Side-chain edits in a nanobody against an HTH LytTR-type domain

The target is an HTH LytTR-type domain-containing protein from Chitinophaga caeni.

Target sequence: MSSRISYFYRDGNNVFIRLITGDDYILNQSLDAIETRLDNRYFFRVTRYMIANHDAIIAYHPLKHGKLGLTLRPEYREPVYVSKPTARKFKQWFEV

Starting nanobody, numbered sequentially along the chain: DVQLVESGGGLVQAGGSLGLSCAASGTTSFINEMGWYRQAPGKQREMVATSARDPPTEYADSAKGRFTISRDNAKNTVYLQMNSLKPEDTAVYYCNYRNLLVPPSEGNYWGQGTQVTVSS

In silico complex, binder last:
Amino acid sequence: MSSRISYFYRDGNNVFIRLITGDDYILNQSLDAIETRLDNRYFFRVTRYMIANHDAIIAYHPLKHGKLGLTLRPEYREPVYVSKPTARKFKQWFEV
Amino acid sequence: DVQLVESGGGLVQAGGSLGLSCAASGTTSFINEMGWYRQAPGKQREMVATSARDPPTEYADSAKGRFTISRDNAKNTVYLQMNSLKPEDTAVYYCNYRNLLVPPSEGNYWGQGTQVTVSS
Repeated sequence: MSSRISYFYRDGNNVFIRLITGDDYILNQSLDAIETRLDNRYFFRVTRYMIANHDAIIAYHPLKHGKLGLTLRPEYREPVYVSKPTARKFKQWFEV
Repeated sequence: DVQLVESGGGLVQAGGSLGLSCAASGTTSFINEMGWYRQAPGKQREMVATSARDPPTEYADSAKGRFTISRDNAKNTVYLQMNSLKPEDTAVYYCNYRNLLVPPSEGNYWGQGTQVTVSS
């Protein structure tokens, strides 16, 4: 329970696991490598620097230019957006 | 499916030490939590120690200061070093494996258990 993963994110040259508790742990793998190893029922590459667990996404809301803003648990230090080209695929994945 | 093989149980005198090991094989995930639980006759299974990939390690109050959990991630193997054993540590010790990449209702596996008996 306490070890539940919320999202993987890149910050600089490092990739981290963020747990639901807000704790961070470093990984020695790229997000691209991690993405190929994940079950896409539970994880989605929401932006180039983040792969999020379905359960970590509280909500999304439309933004201008066709983007989606995400509300994450725990909060990320800056706003996270799904790009216009990805938005339809994200909605289909998230709402299943 | 994940298969777990425990070893290292046995009979030991009070105050003694014993090391347990548990190897996971099969369709393991690269992000998992492994741990040790125990069950004495007539009691419910209780957590002894758990370790996820980097770092968090948790111990039951009864184990703190006496037991040490460690992992060899390359071998998907978890160890429990038990020191200063007491008769109340007598139980069947079970290895547990949790795939942290799936919901809690999935990816939870248990070993067959290994008996630890501490004589006074």

All structures and binding changes here are computed predictions, not laboratory measurements.

1. The edit P103G removes a proline in the binder's CDR3 loop that rests against target Y42. Modeling suggests that the binder loses affinity. No reliable binding pose emerges, perhaps because glycine both gives up the ring contact and loosens the loop.

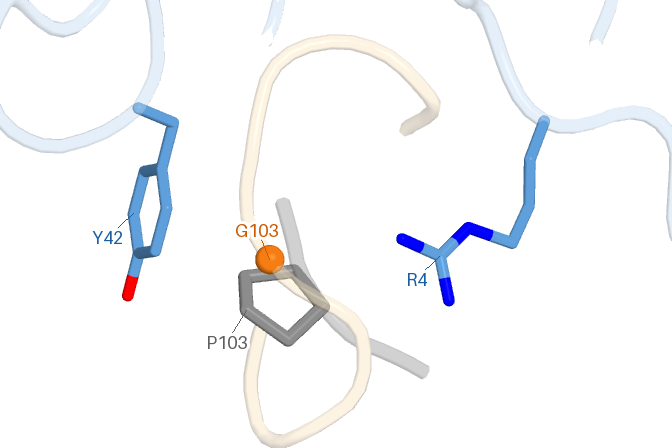
P103G beside target R4 and Y42, with the old side chain gray, the new one orange and target residues blue. Dashes in these pictures mark polar contacts in a single prediction; some don't hold up in repeat predictions, and the text doesn't count them.

2. P55V replaces a CDR2 proline that grazes target Y25, while V102D replaces a CDR3 valine that touches target Y42 and hydrogen-bonds through its backbone to target R4. With both edits in the binder, predicted affinity falls. The pose is uncertain, and the loss cannot be assigned to either edit.

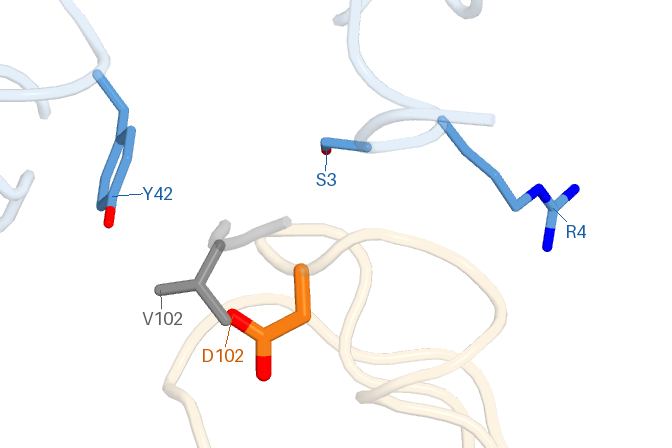
V102D near target S3, R4 and Y42.

3. L101F enlarges a CDR3 leucine that nestles against target L38 and F43. In this variant, interaction is predicted to be disfavoured. The complex is poorly defined; the hydrophobic site may be the wrong shape for a rigid ring.

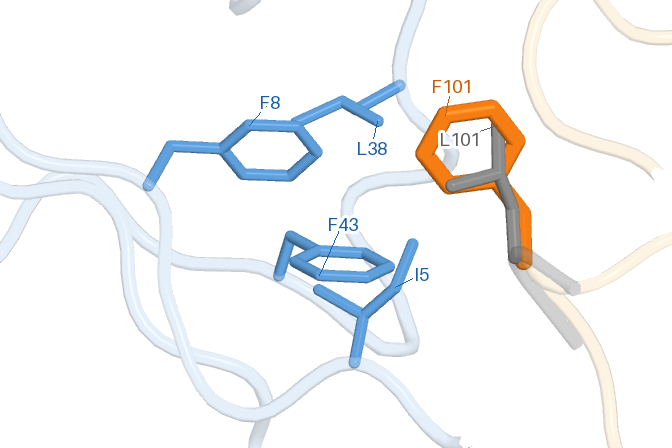
L101F laid onto the earlier design's pose, with target I5, F8, L38 and F43.

4. P56I changes a CDR2 proline lying against target Y25. Modeling suggests that the binder retains its affinity, and the edit is not kept. Isoleucine touches target Y25 and L19, and binder I31 reaches target F8, but binder V102 loses its backbone hydrogen bond. These changes may offset one another.

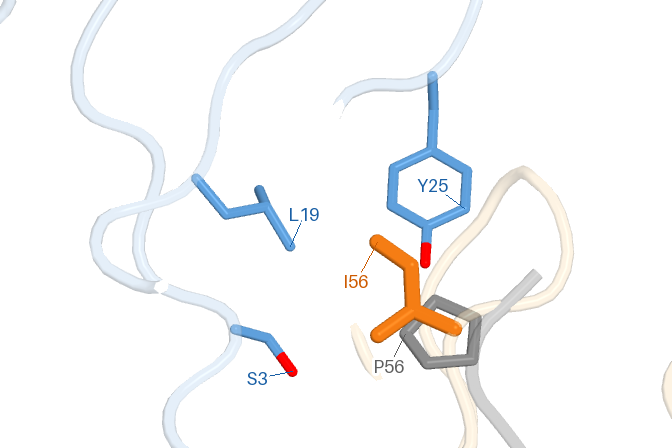
P56I with target S3, L19 and Y25.

5. D54E lengthens a CDR2 aspartate that skims target Y25, and L101I moves the branch point of the leucine on target L38 and F43. When both enter the binder, computed affinity falls. No dependable pose is found. A strict shape requirement at binder position 101 would fit, though D54E may also contribute.

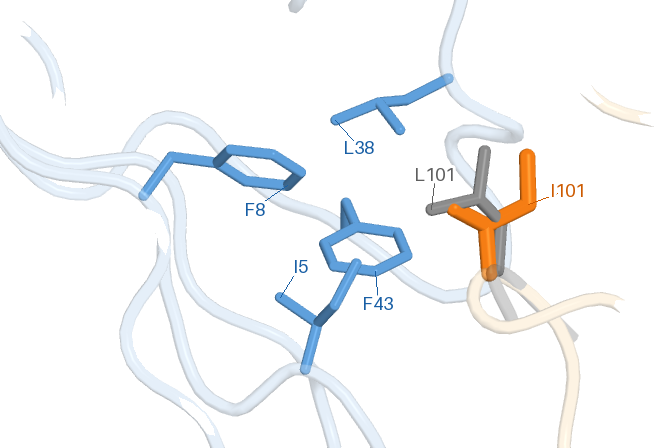
L101I among target I5, F8, L38 and F43.

6. R53L replaces a CDR2 arginine that brushes target I26 and L27, and P103W replaces the proline on target Y42. The model disfavours interaction for this variant. It gives no clear pose; loss of the proline is a plausible cause, as with P103G, but the edits are not separated.

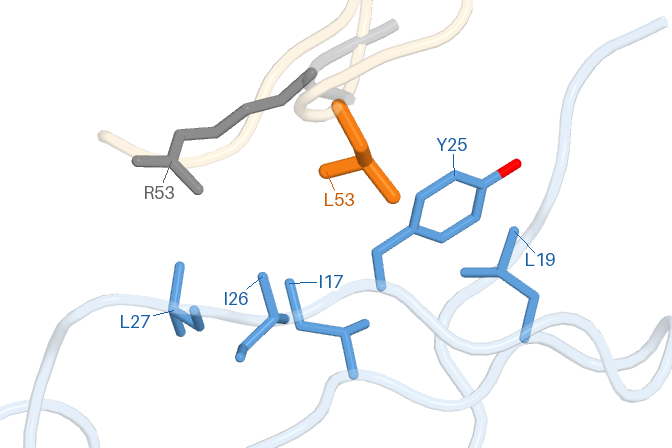
R53L near target I17, L19, Y25, I26 and L27.

7. P56V alters the proline on target Y25, and P104A alters a CDR3 proline on target M1 and R4. Modeling suggests that affinity is retained, and neither edit is adopted. Valine keeps the Y25 contact, alanine makes no lasting contact, and binder V102 loses its backbone hydrogen bond. Neither proline nor that bond appears essential.

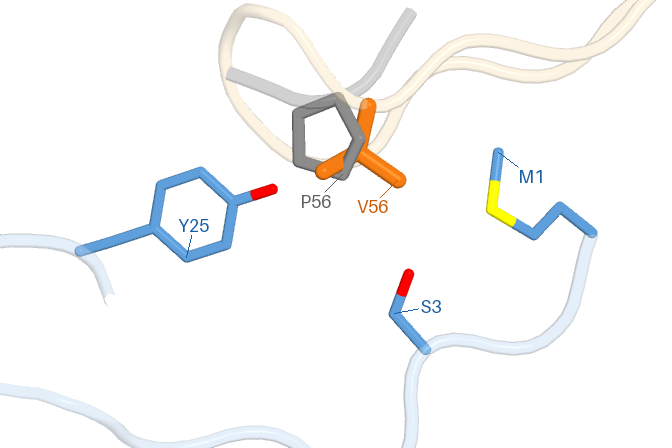
P56V with target M1, S3 and Y25.

8. E33L removes a CDR1 glutamate hydrogen-bonded to target S3, while L100I reshapes a CDR3 leucine against target S3 and I5. With this pair in place, predicted affinity drops. The binder cannot be placed reliably. Leucine's inability to form the side-chain hydrogen bond, isoleucine's different branching, or both could be responsible.

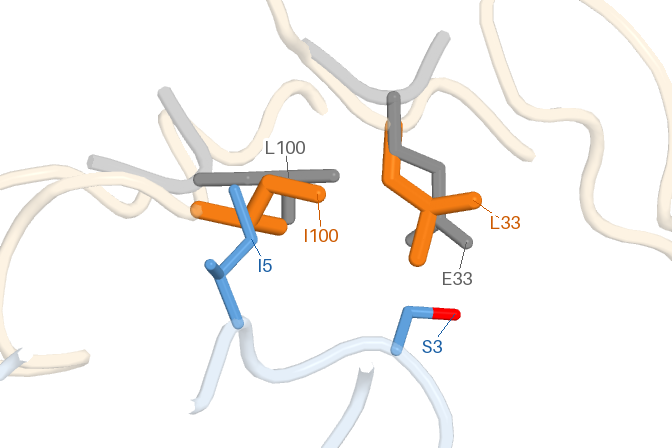
L100I and E33L beside target S3 and I5.

9. V102E puts a carboxylate in place of the valine that touches target Y42 and bonds through its backbone to target R4. Interaction is expected to be disfavoured, so the starting nanobody remains the best design so far. No settled pose results, but a charged group probably suits the tyrosine ring less well than valine does.

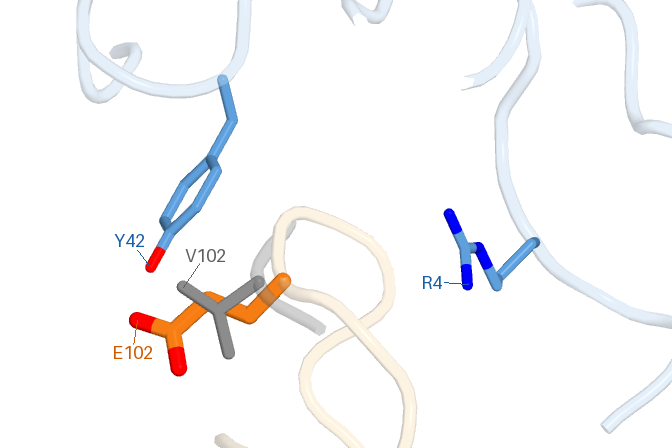
V102E beside target R4 and Y42.

10. P55F puts an aromatic ring where the CDR2 proline only grazes target Y25. Modeling suggests a large gain in affinity, and this becomes the best design so far. Phenylalanine lies against target M1, I17 and Y25, probably covering nonpolar surface that proline cannot reach. Binder I31 trades target I5 for F8, binder E33 touches target M1 and hydrogen-bonds to its backbone, and binder V102 loses its backbone bond.

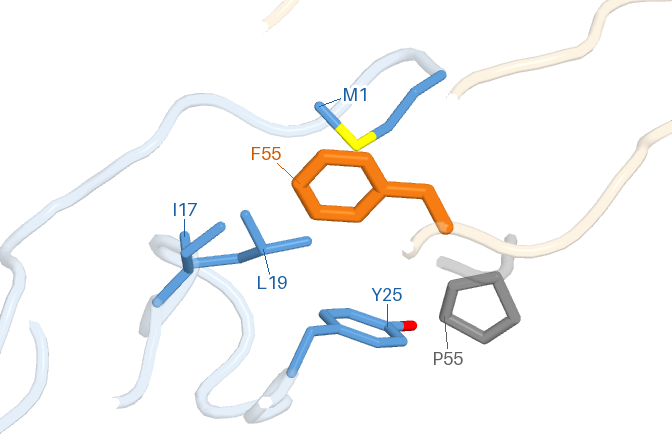
P55F with target M1, I17, L19 and Y25.

11. F30L shrinks a CDR1 phenylalanine that now touches target Q29, R37 and L38. With leucine there, predicted affinity holds, and the edit is not carried forward. Leucine meets target I34 and R37, while binder I31, D54 and L101 gain contacts with target I5, I17 and F8, respectively. This patch seems to accept either hydrophobic shape.

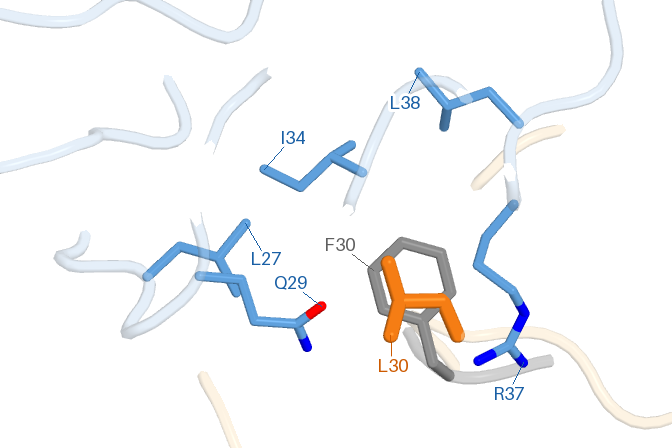
F30L near target L27, Q29, I34, R37 and L38.

12. L101Y replaces the leucine on target L38 and F43, and V102G strips the side chain on target Y42. In this variant, interaction is predicted to be strongly disfavoured. Tyrosine lies against target D39, Y42 and F43, and binder G102 and L100 form backbone hydrogen bonds to target R4 and I5. However, binder F30 leaves target L38, binder P104 leaves target R4, and binder R53 approaches the like-charged target R37. The new bonds apparently cannot repay the disrupted packing.

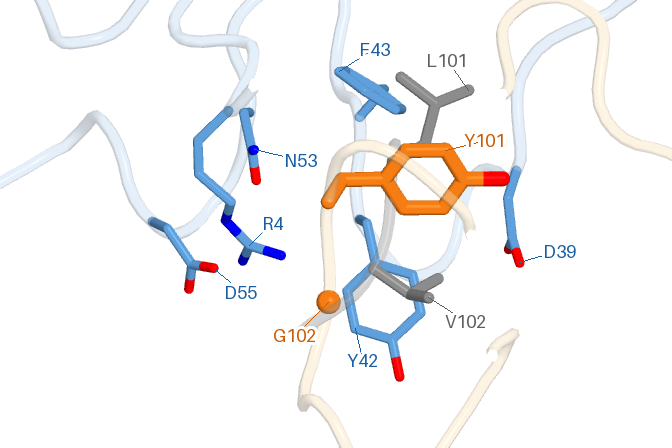
L101Y and V102G, with the old binder laid onto the new pose, near target R4, D39, Y42, F43, N53 and D55.

13. In CDR2, A52S changes an alanine with no lasting target contact, and D54Y changes an aspartate that skims target Y25, I26 and L27. Modeling suggests that the binder gains affinity, and both edits join P55F in the best design so far. Tyrosine settles on target I17 and L27, while serine makes no steady contact. Binder I31 and L100 pick up target I5 and S3, though binder E33 and R98 lose hydrogen bonds to target M1. Wider hydrophobic coverage is a plausible reason, but neither edit is tested alone.

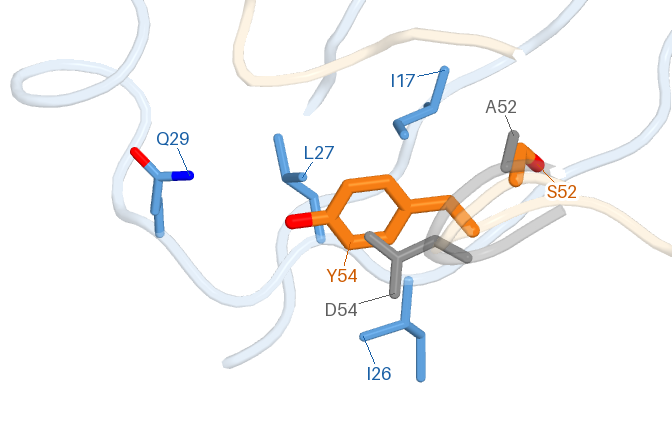
D54Y and A52S with target I17, I26, L27 and Q29.

14. E33R reverses the charge of a glutamate now just brushing target M1 and S3, and F55G removes the ring on target I17, L19 and Y25. With both in the binder, predicted affinity falls sharply. Arginine only skims target S3, and glycine target Y25. Binder P56 loses Y25, although binder Y54 reaches it and binder P104 meets target M1. Uncovering the hydrophobic patch is a likely cause, with the charge reversal's share unknown.

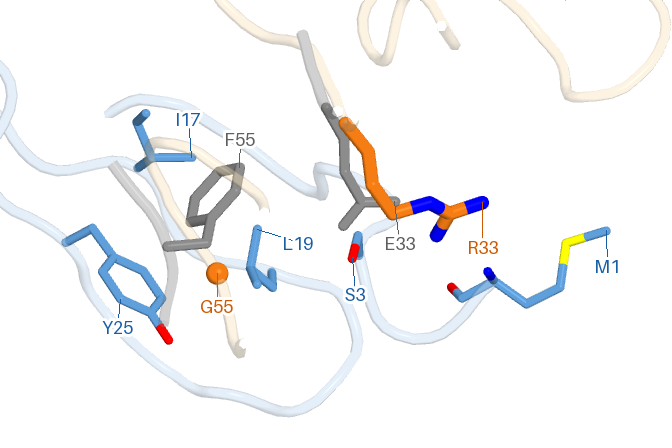
F55G and E33R near target M1, S3, I17, L19 and Y25.

15. F55Y adds a hydroxyl to the ring on target I17, L19 and Y25. Interaction is computed to be disfavoured. Tyrosine keeps those contacts and adds target S3, so lost packing is not the explanation. Drawing the hydroxyl out of water may carry a cost.

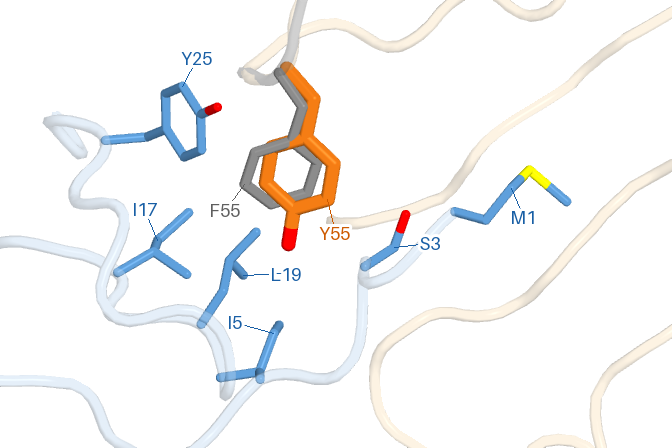
F55Y with target M1, S3, I5, I17, L19 and Y25.

16. Y54W enlarges the aromatic residue on target I17 and L27. Modeling suggests that the binder loses affinity. Tryptophan touches the same residues, and binder E33 gains a hydrogen bond to target S3, so the contacts leave the loss unexplained.

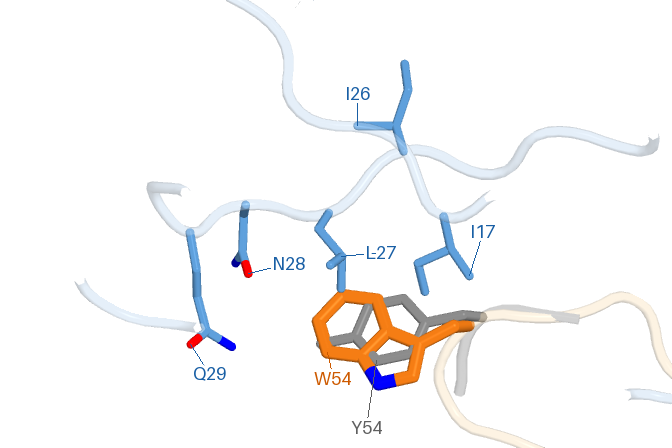
Y54W beside target I17, I26, L27, N28 and Q29.

17. R98N shortens and neutralises a CDR3 arginine in glancing contact with target M1. When the binder takes this edit, predicted affinity holds, and the arginine stays. Asparagine makes no persistent target contact, suggesting that this position contributes little here.

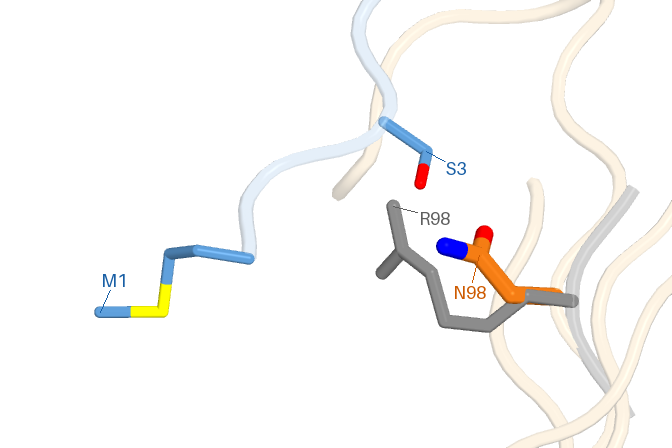
R98N near target M1 and S3.

18. V102D, this time alone, replaces the valine against target Y42. In this variant, interaction is expected to be disfavoured. Aspartate gives up that packing and sits near target D39. Lost nonpolar contact and repulsion between carboxylates probably both count, and could also explain V102E.

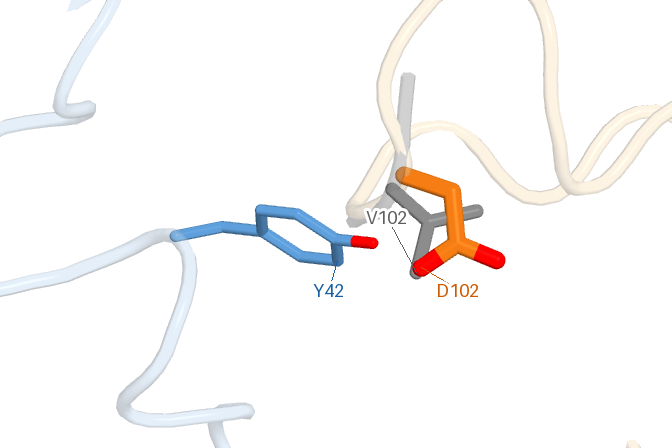
V102D beside target Y42.

19. R53E reverses the charge of a CDR2 arginine that now has no stable target contact. Modeling suggests that the binder gains affinity, and the edit is kept. Glutamate has no stable contact either, but binder F30 gains target I34, binder E33 regains its packing and hydrogen bond with target M1, and binder L100 leaves target S3. The benefit seems indirect, possibly through longer-range electrostatics with basic target residues such as R37.

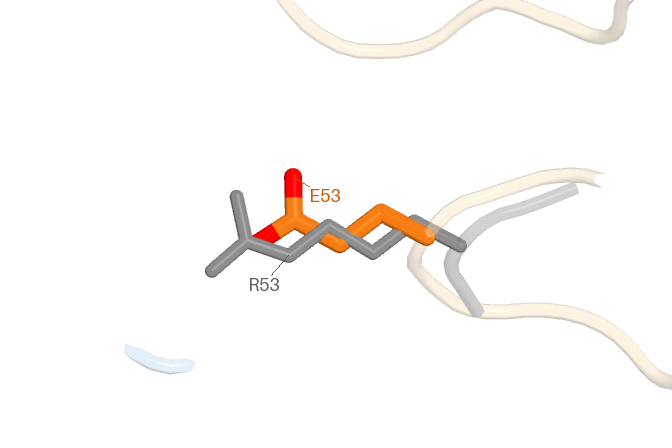
R53E, with no target residue close enough to be drawn.

The best design overall carries A52S, R53E, D54Y and P55F. Its interface is modelled with confidence, and it is predicted to bind far better than the starting nanobody.

Final sequence: DVQLVESGGGLVQAGGSLGLSCAASGTTSFINEMGWYRQAPGKQREMVATSSEYFPTEYADSAKGRFTISRDNAKNTVYLQMNSLKPEDTAVYYCNYRNLLVPPSEGNYWGQGTQVTVSS

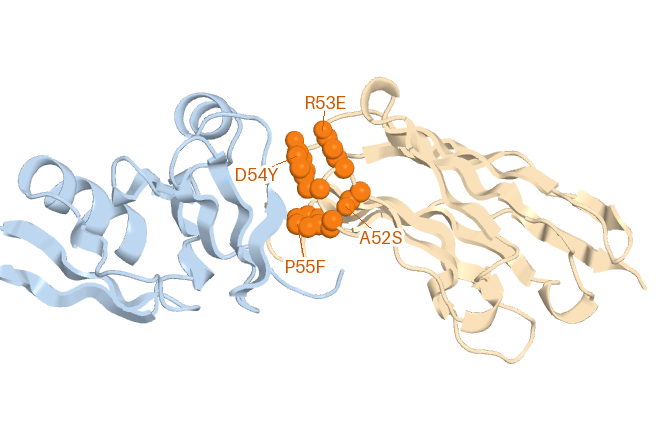
The whole final complex, with the target pale blue, the binder pale orange and side chains that differ from the start as orange spheres.

The predictions favour a binder that covers two hydrophobic areas of this target. Over target I17, L19, Y25 and L27, they favour aromatic CDR2 residues: above all phenylalanine at 55, where tyrosine does worse, and tyrosine rather than tryptophan at 54. Over target L38, Y42 and F43, they favour keeping binder L101, V102 and P103. Hydrophobic binder residues at 30 and 31 extend the packing, and binder E106 adds a salt bridge to target R41 and a hydrogen bond to target Y42.

Elsewhere in the binder, glutamate is preferred to arginine at 53, while positions 30, 56, 98 and 104 tolerate the replacements tried. The predictions argue against aromatic rings at 101, acidic side chains at 102 and glycine at 103.